The surface that the binder covers is a patch of loops and neighbouring helices on a STAS-like domain-containing protein from Coprobacillaceae. The binder is a helical minibinder of 75 residues. All structures and effects described here come from computation, and none was measured in an experiment.

The target sequence, which may be one domain of the protein, is: MEIEIVQYAQGDTAVSYDEGKKCYAEIKKCLNKNERIILNFKDVNYVITAFLNPIIGDLIMENDENIMNRIEIENANNDILNKIKIVKDGALLKRNDLDEE

The binder starts as: SNRMREIFEKYAEKIIKSVKKSPELKSKATEALKKLEAEKTAEELKKLAEKYAEEFKGLSKKASDAFSEMAKALN

Here is the predicted structure of the unmutated complex.
């Protein structure tokens, strides 16, 4: 399933945590159907971490640690890709801290 | 810090909403947000937010006020 990130943006900027949560709700529907997920950043120039936290961070925290293997990122510019990496790496580190039981 | 990031992100949304009907002002505000996001300390972020509040004063009162509110929240 392809999710167009621009649908959750203010024009070409994704700056809303609440819209990020709505986007994550759609991602969860795809996961329940065992679908591959494409996050398409076409026409998105800028995002903030608060938008990415639910769609990447909560995704990693609430699912199997390999969940990102089911996620494909398309058309993201370099600044967006760097932020995705930062959010992903932070969530994976947080998961690893919780696994010390 | 988590507090600094929370303040930035709260006011980033407010700033973008204040200029959403002006493509030119949205472009200027987005570039300002990119520079603000790069600041490492609350003090640097506050000073830069104050600069943008002044720069937007003649362009958009709503945007200028939002930058000023961000700066005040960082005290």
């Amino acid at each position: 399933m392809e999710i167009e990130i621009v649908q959750y943006a203010q024009g070409d900027t994704a700056v809303s945590y609440d819209e990020g949560k709505k986007c994550y709700a759609e991602i969860k529907k795809c996961l329940n159907k065992n679908e591959r997920i494409i996050l398409n950043f076409k026409d998105v120039n800028y995002v903030i971490t608060a938008f990415l936290n639910p769609i990447i961070g909560d995704l990693i925290m609430e699912n199997d640690e390999n969940i990102m293997n089911r996620i494909e990122i398309e058309n993201a510019n370099n600044d967006i890709l760097n932020k995705i990496k930062i959010v992903k790496d932070g969530a994976l580190l947080k998961r690893n801290d919780l696994d010390e039981e | 810090s988590n507090r600094m990031r929370e303040i930035f992100e709260k006011y980033a949304e407010k700033i973008i909403k204040s200029v959403k009907k002006s493509p030119e002002l949205k472009s200027k505000a987005t570039e300002a947000l990119k520079k603000l996001e790069a600041e490492k300390t609350a003090e640097e972020l506050k000073k830069l937010a104050e600069k943008y509040a002044e720069e937007f004063k003649g362009l958009s009162k709503k945007a200028s006020d939002a930058f000023s509110e961000m700066a005040k929240a960082l005290n």

This starting binder has no reliably predicted position on the target. Each design carries one or two mutations and is compared with the parent sequence, meaning the best binder so far.

What happens with asparagine in place of Thr30, in the binder's second helix? The predicted effect is negative. Both side chains are small and polar, and neither gives the binder a dependable placement, so there are no contacts to explain the decline. Thr30 stays.

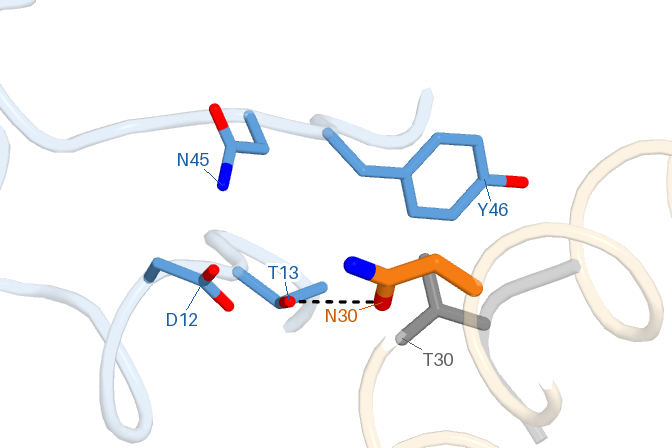
Asparagine in place of binder Thr30, with the old side chain in gray, the new one in orange, and target Asp12, Thr13, Asn45 and Tyr46 in blue. The close-ups each come from a single predicted structure, whose polar contacts are dashed; the text goes by what most predictions agree on, which may be fewer bonds.

How does the binder fare with glutamine in place of Glu13, in its first helix? Here too the predicted effect is negative. The mutation removes a charge while keeping much the same shape, but the binder's position is uncertain before and after, which leaves the cause unknown. The parent sequence is unchanged.

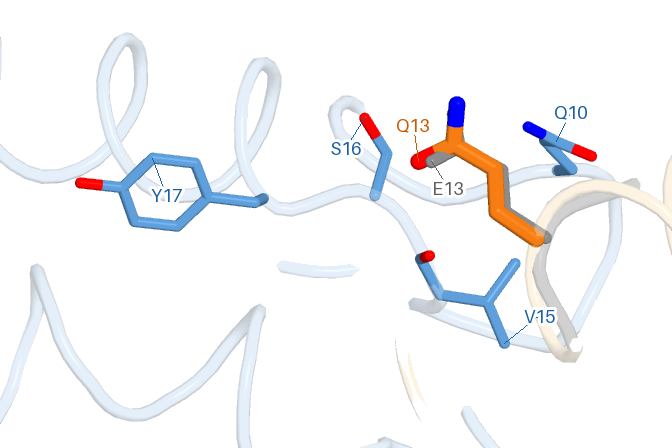
Glutamine in place of binder Glu13, with target Gln10, Val15, Ser16 and Tyr17.

What does tryptophan in place of Glu9, also in the first helix, do? The predicted effect is roughly neutral. The model now settles on a placement, with the large ring lying against the target's Ile48, Thr49 and Ala50. A plausible contact does not necessarily make a better design, however, and Glu9 is kept.

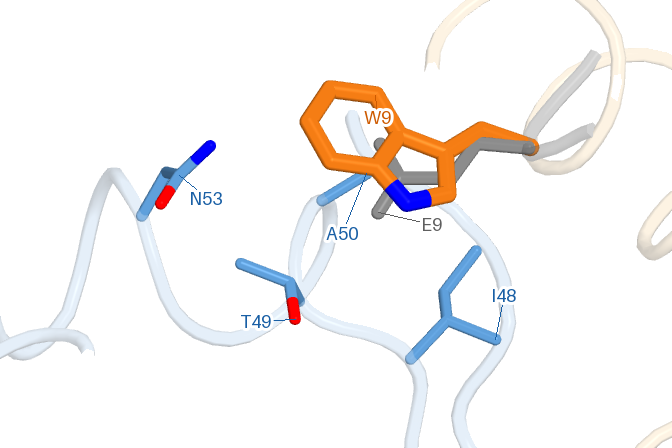
Tryptophan in place of binder Glu9, with target Ile48, Thr49, Ala50 and Asn53.

What follows from leucine in place of Lys26, in the second helix? The predicted effect is strongly positive. The binder goes from an uncertain placement to a defined one, in which Leu26 grazes the target's loop of Gln10, Gly11 and Asp12. So light a contact hardly explains so large a gain. A compact nonpolar group may be easier to seat beside this loop than a long charged one, or it may steady the binder's own helices. This design becomes the parent sequence.

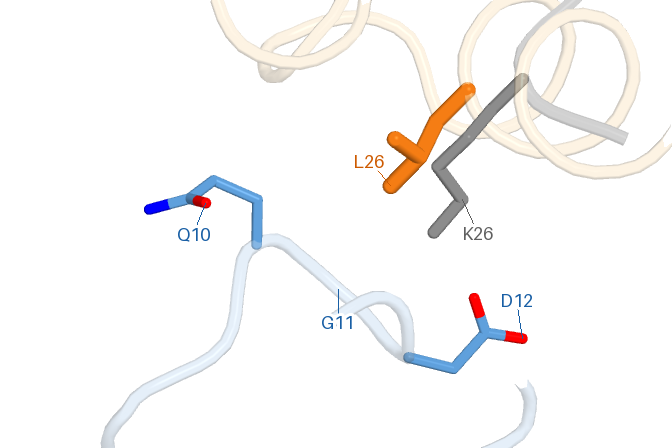
Leucine in place of binder Lys26, with target Gln10, Gly11 and Asp12.

What comes of phenylalanine in place of Tyr52, in the third helix? The predicted effect is negligible. The mutation removes a hydroxyl from a ring that has no lasting contact with the target in either form, so the interface has little to gain or lose. Tyr52 remains.

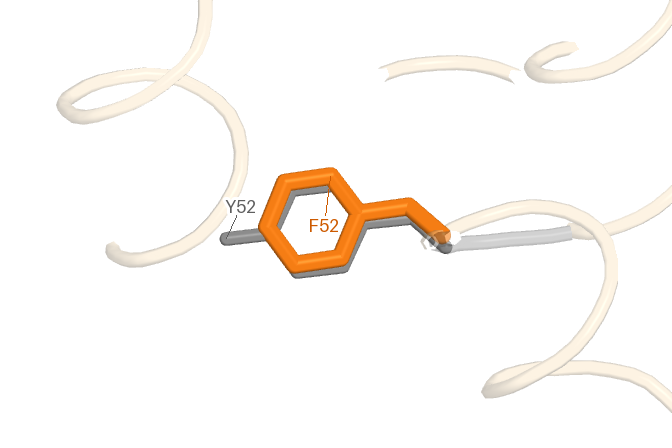
Phenylalanine in place of binder Tyr52, with no target residue near enough to draw.

How about isoleucine in place of Thr30? This has a strongly negative predicted effect. In the parent sequence, Thr30 forms a hydrogen bond with the target's Thr13 and rests against its Tyr46. Isoleucine touches both residues but has no hydroxyl with which to make the bond.

The binder also shifts. Its Arg5 reaches target Ile86 and its Leu26 presses closer to Gln10, while its Glu9 loses contact with Ile48 and Ala50, including a hydrogen bond to the Ala50 backbone. The threonine hydroxyl probably helps hold the whole binder in register, and it is retained.

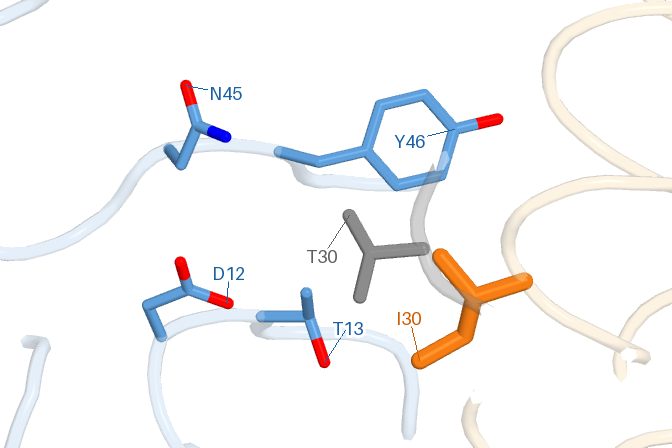
Isoleucine in place of binder Thr30, with target Asp12, Thr13, Asn45 and Tyr46.

What is the result of isoleucine in place of Leu26 together with asparagine in place of Leu33, both in the second helix? For the pair, the predicted effect is strongly negative. Ile26 sits more firmly against target Gln10 than leucine did, while binder Lys20 loses its contact there. Asn33 still meets target Tyr46, but it offers the aromatic ring a small polar amide instead of a hydrocarbon surface. That could be the cost, although this design cannot separate the two mutations. Neither is carried forward.

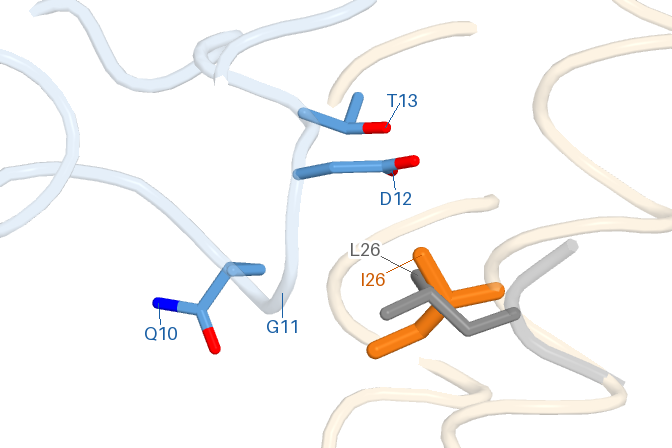
Isoleucine in place of binder Leu26, with target Gln10, Gly11, Asp12 and Thr13.

What does methionine in place of Glu13 bring? The predicted effect is negative by a wide margin. In the parent sequence, Glu13 lies along the target's Val15 and Ser16 and forms a hydrogen bond to Ser16. With methionine, the binder no longer has a reliable placement at all. Methionine has similar reach but is a poor hydrogen-bonding partner, which suggests that this site needs a polar tip. Glu13 is left as it is.

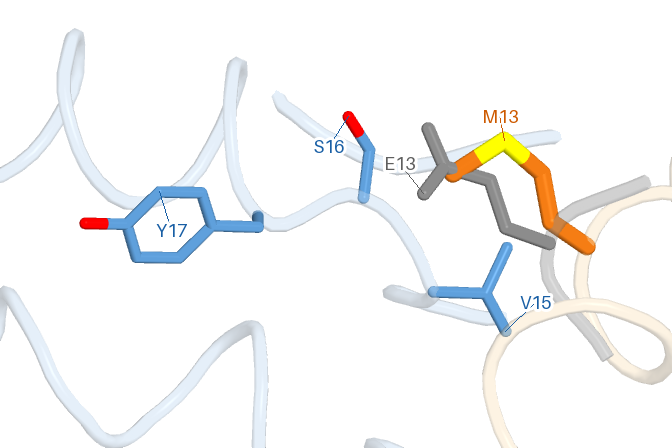
Methionine in place of binder Glu13, with target Val15, Ser16 and Tyr17.

What happens when isoleucine in place of Leu26 comes with lysine in place of Glu39, in a binder loop? Together they have a positive predicted effect. As before, Ile26 rests against target Gln10 and binder Lys20 loses that contact. Position 39 has no steady contact with the target, whichever charge it carries.

The gain could come from closer packing at position 26, from an indirect effect of the charge reversal, or from both. The result also makes Asn33 the likelier cause of the earlier pair's decline, since Ile26 is present in both designs. Ile26 and Lys39 enter the parent sequence.

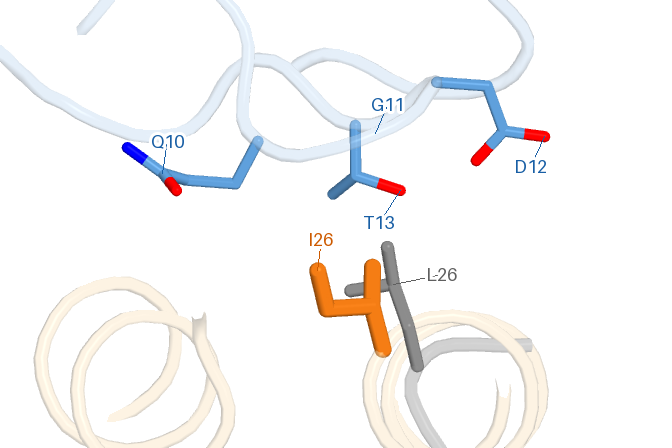
Isoleucine in place of binder Leu26, beside the target loop residues Gln10, Gly11, Asp12 and Thr13.

What about glutamine in place of Ile26? A strongly negative effect is predicted. Isoleucine's packing against target Gln10 gives way to a faint touch on Gly11. Taken with the result for lysine, this suggests that the position is better served by a branched nonpolar side chain than by a flexible polar one, even though the loop it faces is polar. Ile26 stays.

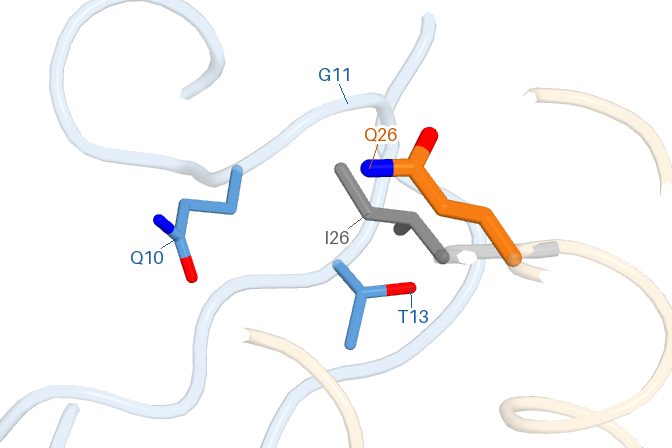
Glutamine in place of binder Ile26, with target Gln10, Gly11 and Thr13.

Where does arginine in place of Lys20, in the loop after the first helix, lead? The predicted effect is close to nil. Lysine only brushes target Gln10, and arginine makes fuller contact with it while keeping the positive charge. The extra contact appears to count for little, so the parent sequence keeps Lys20.

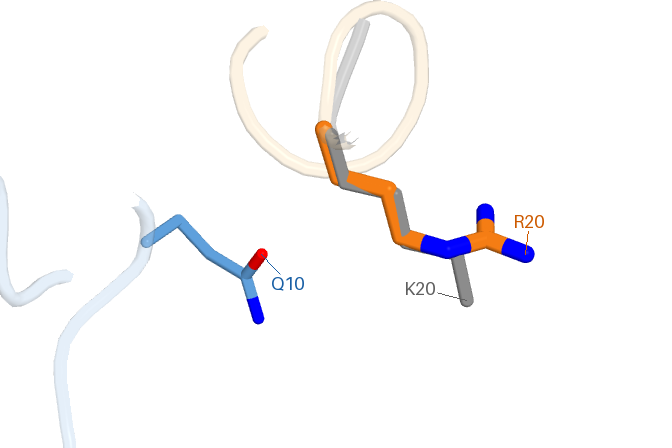
Arginine in place of binder Lys20, with target Gln10.

How does a design do with threonine in place of Ile26 and phenylalanine in place of Leu33? Their combined predicted effect is strongly negative. Threonine is branched like isoleucine but smaller and more polar, and it only just reaches target Gln10. Phe33 keeps the contact with target Tyr46, though with a bulkier, more rigid group. Weaker packing at position 26, a poorer fit at position 33, or both could be responsible. Both mutations are dropped.

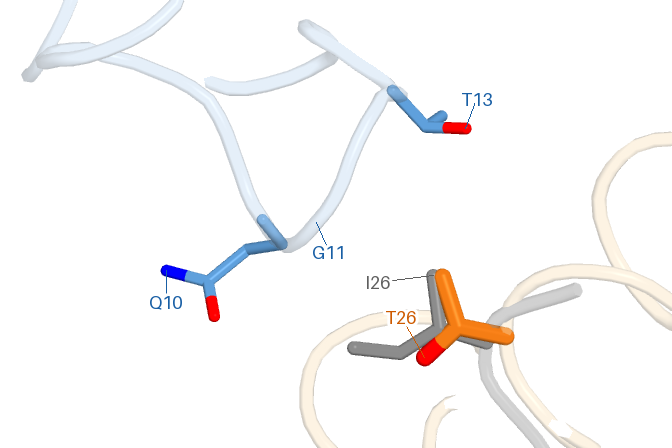
Threonine in place of binder Ile26, with target Gln10, Gly11 and Thr13.

What does glutamine in place of Glu13 do in the current parent sequence? The predicted effect is positive. Glutamine preserves the packing against target Val15 and Ser16 and adds a hydrogen bond to the backbone of Tyr17. Binder Lys20 also comes to rest against Gln10.

An amide can both donate and accept hydrogen bonds, whereas a charged glutamate can only accept them, and this may suit the exposed backbone here. The same mutation was unfavorable in the starting binder, so its value seems to depend on the rest of the binder holding it in position. Gln13 joins the parent sequence.

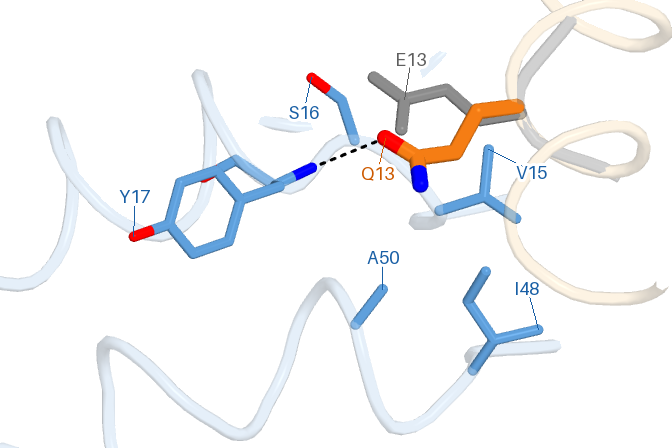
Glutamine in place of binder Glu13, with target Val15, Ser16, Tyr17, Ile48 and Ala50.

What is the consequence of lysine in place of Leu59, in the third helix? The predicted effect is about neutral. Exchanging a nonpolar side chain for a charged one is a big chemical change, but neither makes consistent contact with the target. Leu59 is retained.

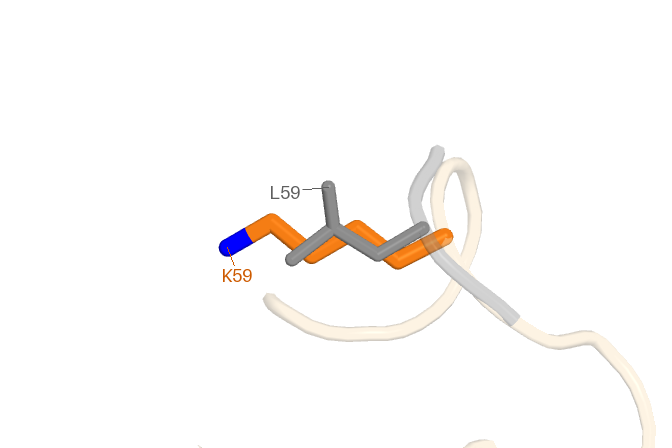
Lysine in place of binder Leu59, with no target residue near enough to draw.

What results from tryptophan in place of Leu33? The predicted effect comes out strongly negative. Leucine lies against target Tyr46, whereas tryptophan meets Ile48 and the binder moves. Along the first helix, Glu9 loses target Ala50, Gln13 loses Val15, and Ile16 loses Thr13. The double ring is probably too large for the space beside Tyr46, and accommodating it seems to pull other contacts apart. Leu33 stays.

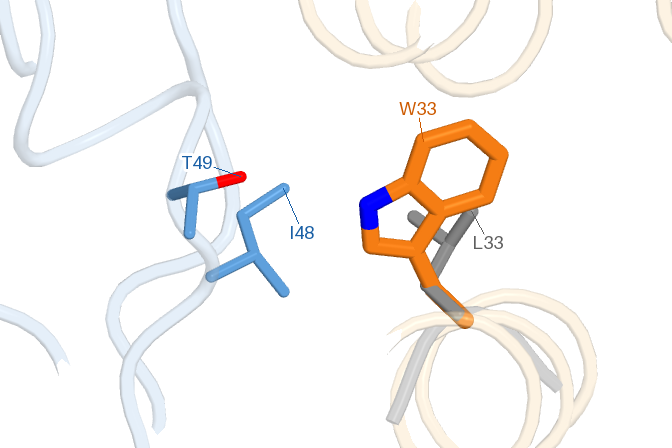
Tryptophan in place of binder Leu33, with target Ile48 and Thr49 and the old binder laid onto the new pose.

How does valine in place of Lys34, in the second helix, turn out? Its predicted effect is strongly negative. Lysine lies along target Tyr46 and forms a hydrogen bond to Asn45. Valine keeps the Tyr46 contact but cannot make the bond, and elsewhere binder Glu9 loses Ala50 and Lys20 loses Gln10. The missing polar tip is a likely cause, and valine's weaker tendency to form a helix may add to it. Lys34 is kept.

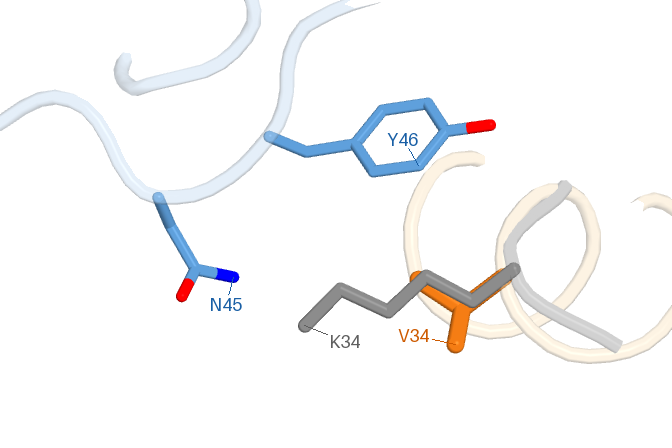
Valine in place of binder Lys34, with target Asn45 and Tyr46.

The best design overall carries Gln13, Ile26 and Lys39. It has a confidently modelled interface, and the predicted effect relative to the starting binder is strongly positive.

Its sequence is: SNRMREIFEKYAQKIIKSVKKSPELISKATEALKKLEAKKTAEELKKLAEKYAEEFKGLSKKASDAFSEMAKALN

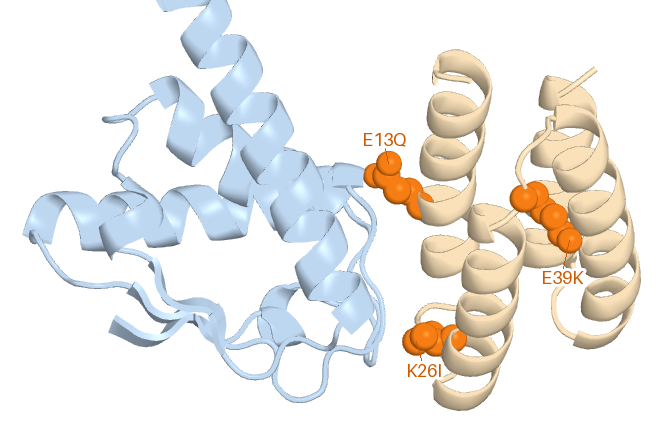
The final complex, with the target in pale blue, the binder in pale orange, and the side chains that differ from the start as orange spheres.

For this target, the predictions favor a binder that combines well-placed hydrogen bonds with nonpolar side chains of moderate size. On the first helix, they favor a polar tip at position 13, with glutamine lying along target Val15 and Ser16 and bonding to the Tyr17 backbone. Binder Glu9 packs against Ile48, Thr49 and Ala50 and forms hydrogen bonds to the latter two, while binder Ile16 covers Gln10, Thr13 and Val15.

On the second helix, they favor isoleucine or leucine at position 26 beside target Gln10, and a threonine at position 30 that bonds to target Thr13. Target Tyr46 is surrounded by binder Thr30, Leu33, Lys34 and Glu37. Lys34 also bonds to Asn45, and Glu37, which was never varied, forms a hydrogen bond to Tyr46 and a salt bridge with target Lys83. The substitutions tried at binder positions 20, 52 and 59 make little difference.

The predictions disfavor nonpolar replacements at binder positions 13, 30 and 34, long polar side chains at position 26, and tryptophan at position 33. Threonine at position 26 and asparagine or phenylalanine at position 33 are also suspect, though each was tried only alongside another mutation.